# A minibinder against a nuclear transport factor 2 family protein

The target, a nuclear transport factor 2 family protein from Chloroflexota: MNEETGVQVVQDLYMAFGRGDLPAILAVLDEEVDWFFNGRSTDIPYAGHYYGHEQMMGFFATVATTCNVLAFGPHEILACGEHVVSMGSERVQVKATGCVFETEWLHLFTIRGDKIVRLREYYDTAAMAKAFRQFQQMPHE

The starting binder, of 66 residues: MKTVRIDPDDTEKYFKGAPGETPLERAKKFKKNVLKYVRKKLKELDPKDEKLKEIFEKLISLVENN

The binder's opening strand paired with the target strand running from H75 to A79. A binder loop laid Y14 and F15 across the neighboring surface, and its first helix crossed target L22, M57, A64 and N68, with a second helix alongside.

All structures and outcomes here came from computational prediction, and real binding may differ. Each candidate was compared with the parent, the best design up to that point.

## V38I

Binder V38, in the first helix, packed against target M57. Isoleucine scored level with the parent and was not kept. It made the same contact, so its extra carbon apparently added little.

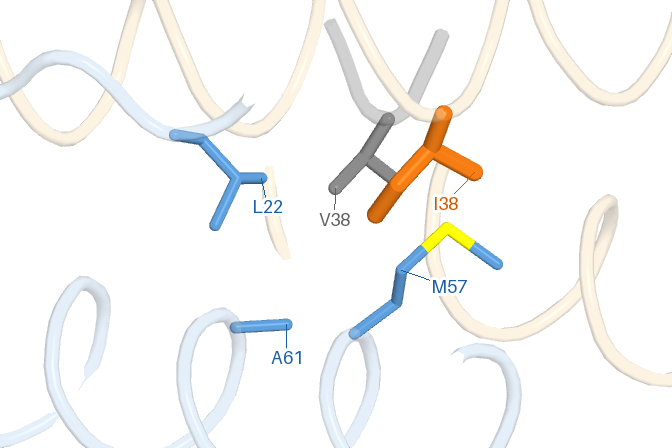
V38I near target L22, M57 and A61, with the old side chain gray, the new one orange and target residues blue. These views use one predicted model apiece and draw its polar contacts as dashes; the text goes by what most predictions agree on, which may be fewer bonds.

## A27I

Earlier in that helix, binder A27 rested on target N68. The change brought a large predicted loss. No reliable bound pose emerged, suggesting too little room for a bulky, branched side chain.

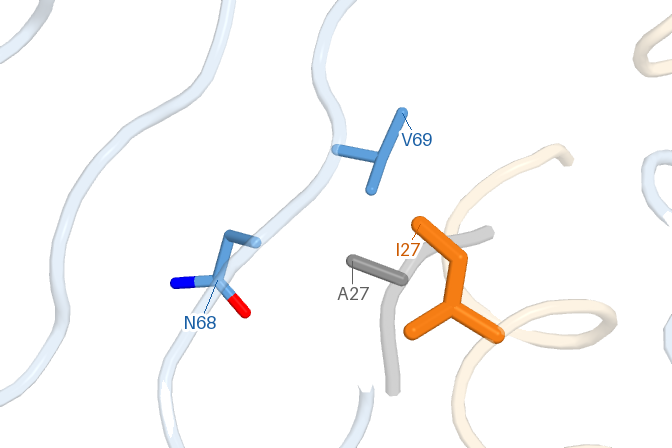
A27I beside target N68 and V69.

## E12Y

Binder E12 sat in the loop, with no lasting target contact. This candidate scored above the parent and replaced it. Tyrosine made no lasting contact either, but binder F15 now reached target F17, binder R26 hydrogen-bonded to the backbone of target L70, and binder I55 met target E54. The benefit was probably indirect, perhaps through the loop's shape.

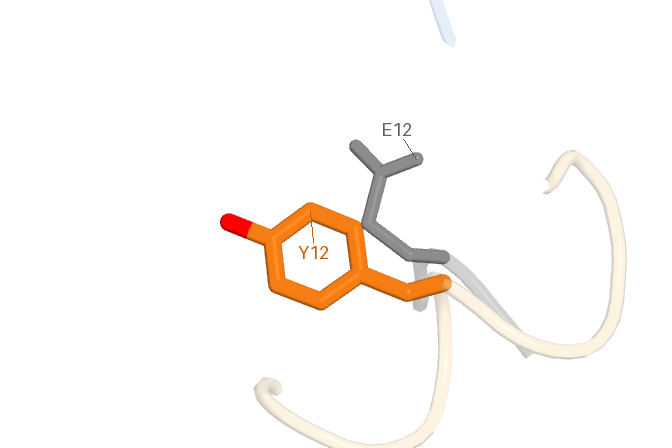
E12Y, with no target residue near enough to draw.

## A27T

Threonine replaced the binder alanine facing target N68. The candidate scored far below the parent, and the model could not place it confidently. Threonine is smaller and more polar than isoleucine, but both branch next to the backbone, which suits helices poorly and may have crowded this spot.

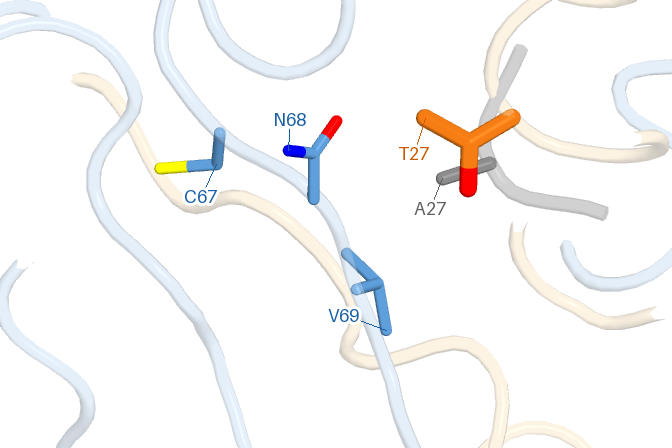
A27T, overlaid on the earlier pose, near target C67, N68 and V69.

## T11H

In the binder loop, T11 grazed target F72, P74 and H75. Histidine made no appreciable predicted difference, and the parent stayed. The ring packed on target H75 while binder R5 stopped packing on target E76, possibly an even trade.

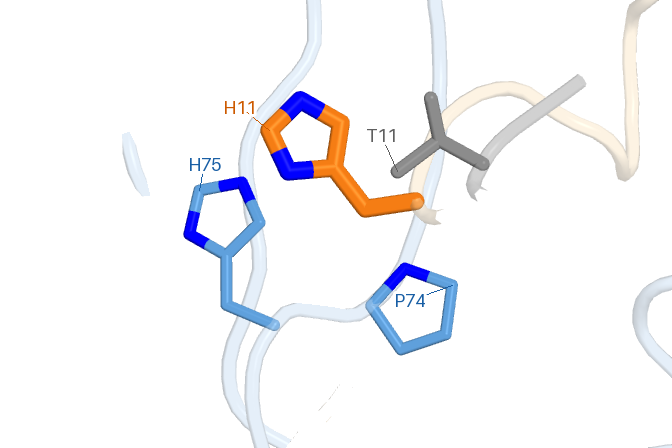
T11H beside target P74 and H75.

## L45V

Binder L45, in the loop between the helices, lightly touched target E54 and M57. A large predicted loss followed. Valine made no steady contact, and the first helix shifted: binder N33 moved its hydrogen bond from the backbone of target R19 to G20, and binder V34 left target G20 and A64. The longer leucine may have helped position that helix.

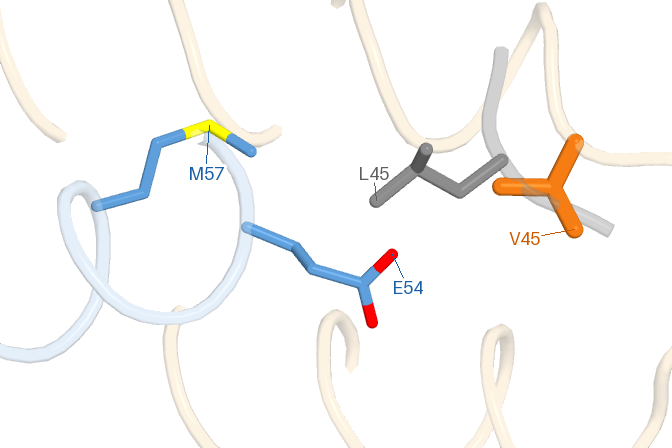
L45V near target E54 and M57.

## K31R

Binder K31, on the first helix, packed against target A64, near the like charge of target K95. Arginine scored far below the parent. It nevertheless hydrogen-bonded to target N68 and the A64 backbone, and packed on K95. Pressing two positive groups together may have outweighed those bonds, and the second helix also lost its contacts from binder I55 to target E54 and Q55.

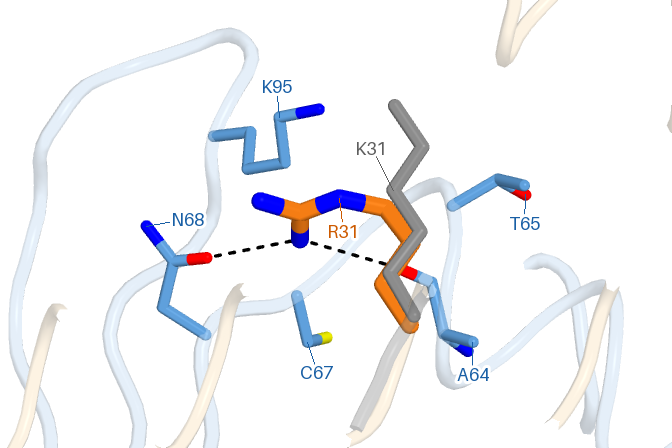
K31R among target A64, N68 and K95.

## I55V

In the second helix, binder I55 lay against target E54 and Q55. The score was essentially unchanged, so isoleucine remained. Valine preserved both contacts, suggesting that the missing carbon was dispensable.

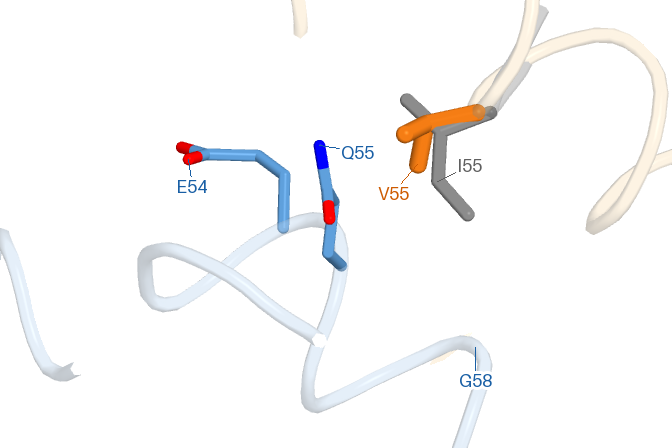
I55V beside target E54, Q55 and G58.

## K13I

Binder K13, just before the loop's aromatic pair, brushed target M15. The result was a large predicted loss, with no dependable pose. So faint a contact hardly explains this; the branched isoleucine may have distorted the loop.

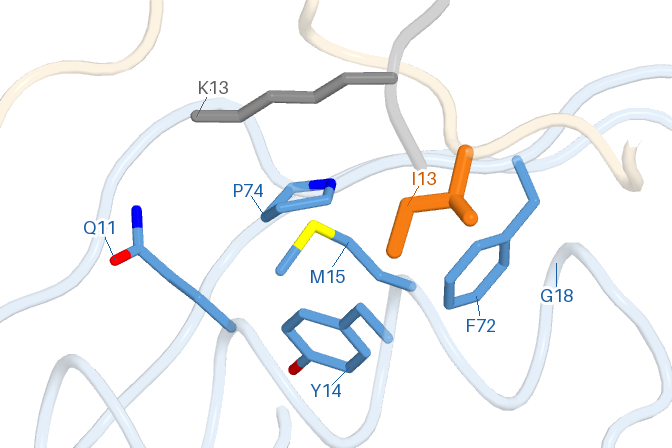
K13I, overlaid on the earlier pose, near target Q11, Y14 and M15.

## F30I

From the first helix, binder F30 packed on target F17, G20 and A64. This candidate fell far below the parent and had no convincing bound arrangement. A flat ring can lie closely over small residues such as glycine and alanine, and isoleucine probably could not cover the same patch.

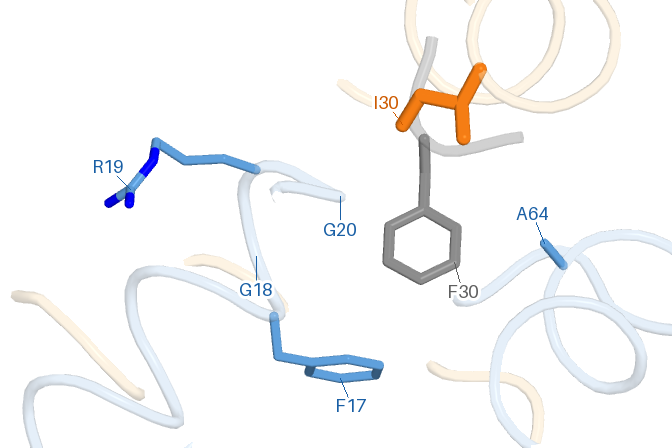
F30I, overlaid on the earlier pose, near target F17, G20 and A64.

## V38T

In the current parent, binder V38 only skimmed target L22 and A61. Threonine gave neither a predicted gain nor a loss, and was set aside. It grazed target P23, while other contacts reshuffled. Together with V38I, this suggested a tolerant position at the interface's edge.

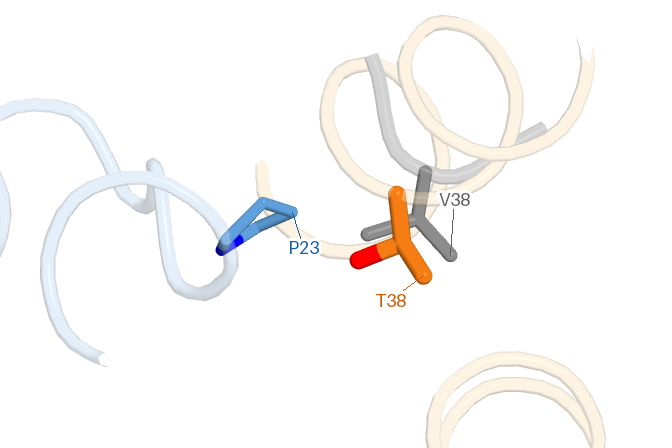
V38T near target P23, with the old binder overlaid on the new pose.

## K2Q

Binder K2, in the opening strand, formed a salt bridge with target E4 and hydrogen bonds with target E3 and A79. Glutamine scored far below the parent. It kept those hydrogen bonds and added one to the E4 backbone, but the salt bridge disappeared and the first helix shifted much as in L45V. Positive charge may suit this acidic patch, although the shift could also have been responsible.

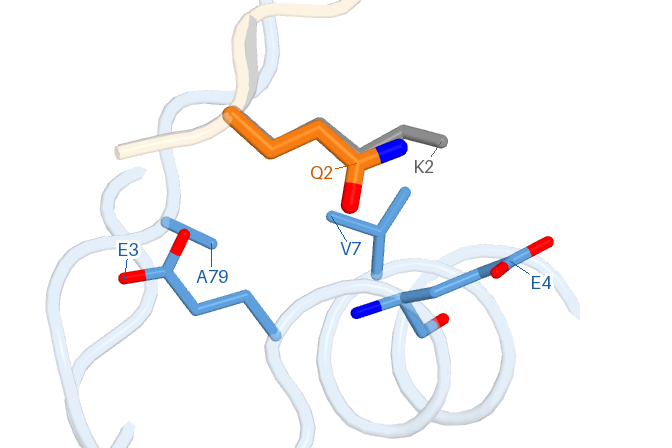
K2Q near target E3, E4, V7 and A79.

## K13G

Glycine removed the side chain of binder K13, which had brushed target M15. The candidate scored about the same as the parent and was not adopted. Position 13 now had no steady target contact. Lysine thus seemed unnecessary, and the trouble with K13I more likely came from isoleucine's shape.

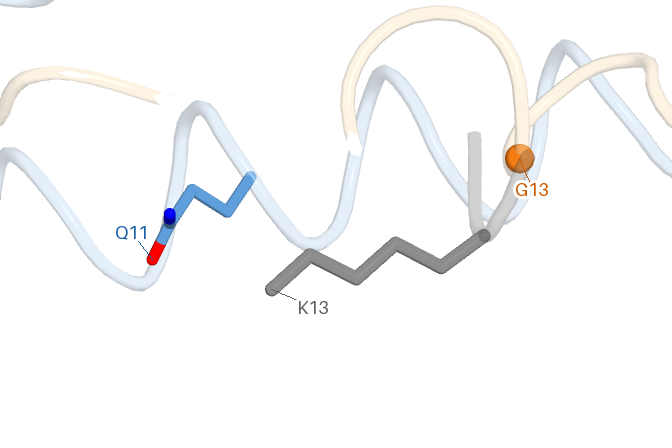
K13G near target Q11.

## I6M

Binder I6 packed on target P74 and H75 and paired with the H75 backbone. With methionine the prediction hardly moved, and the parent stood. It retained these contacts and also reached target I77, so either hydrophobic side chain seemed adequate.

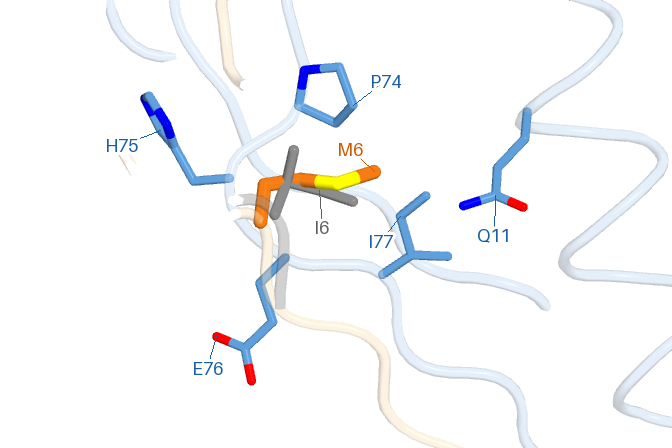
I6M beside target P74, H75 and I77.

## K58E

Binder K58, in the second helix, made glancing contact with target Y50, G58 and T62. Reversing its charge produced a large predicted loss. Glutamate held no steady contact, and binder N33 and V34 stopped packing on target G20. Repulsion from target E54 or altered charge pairing within the binder is conceivable, but the contacts did not settle the cause.

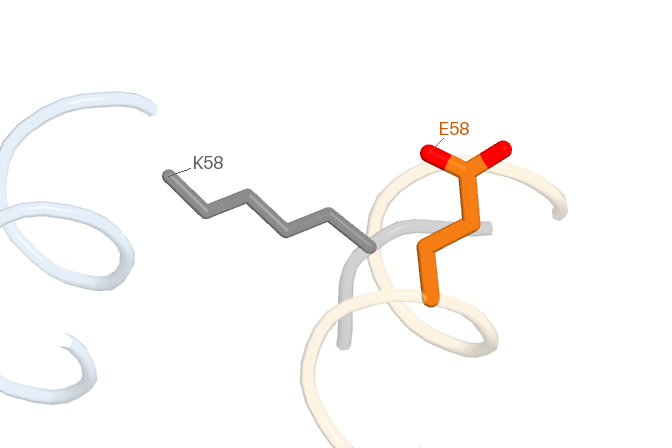
K58E, with the old binder overlaid on the new pose and no target residue near enough to draw.

## F56R

Binder F56, also in the second helix, had no persistent target contact. Arginine gave a predicted gain, and this candidate became the parent. It too stayed clear of the target, so the contacts offered no explanation, though arginine may suit the binder's own helix better. The salt bridge from binder K2 to target E4 vanished, suggesting that its loss alone had not accounted for K2Q.

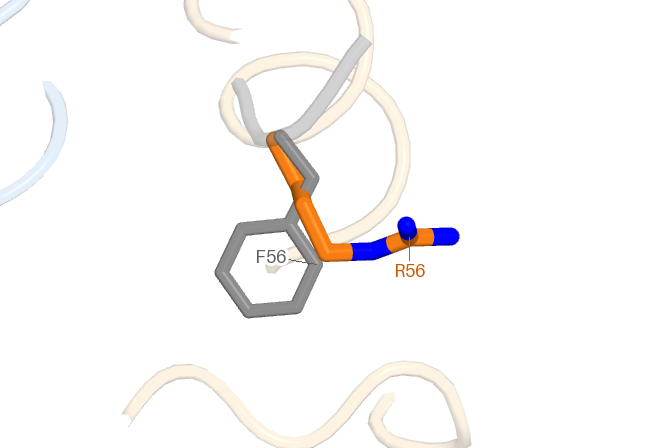
F56R, with no target residue near enough to draw.

## What this target wants from a binder

The best design, E12Y/F56R, scored far above the start and had a confidently predicted interface: MKTVRIDPDDTYKYFKGAPGETPLERAKKFKKNVLKYVRKKLKELDPKDEKLKEIREKLISLVENN

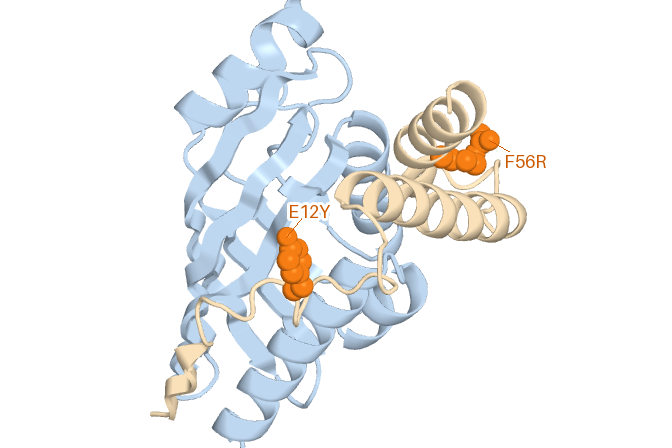
The final complex, with the target pale blue, the binder pale orange and the changed side chains as orange spheres.

The predictions favor a binder strand paired with target H75, I77 and A79, with lysine at position 2 near the acidic E3 and E4, and a hydrophobic residue at 6. Binder Y14, F15 and Y37 supplied aromatic packing, and R5 a salt bridge to target E76, though none was varied. In the first helix, the predictions favor small alanine at 27 against target N68, an aromatic ring at 30 over target F17, G20 and A64, and lysine over arginine at 31 beside target K95.

Away from the main contacts, the model preferred tyrosine at binder position 12, leucine at 45, arginine at 56 and lysine at 58, while 11, 38 and 55 tolerated the changes tried. It argued against branching next to the backbone at binder positions 13, 27, 30 and 45, glutamine at 2 and negative charge at 58. Extra contacts alone did not ensure stronger predicted binding, and both retained changes lay where the side chain made no steady contact with the target.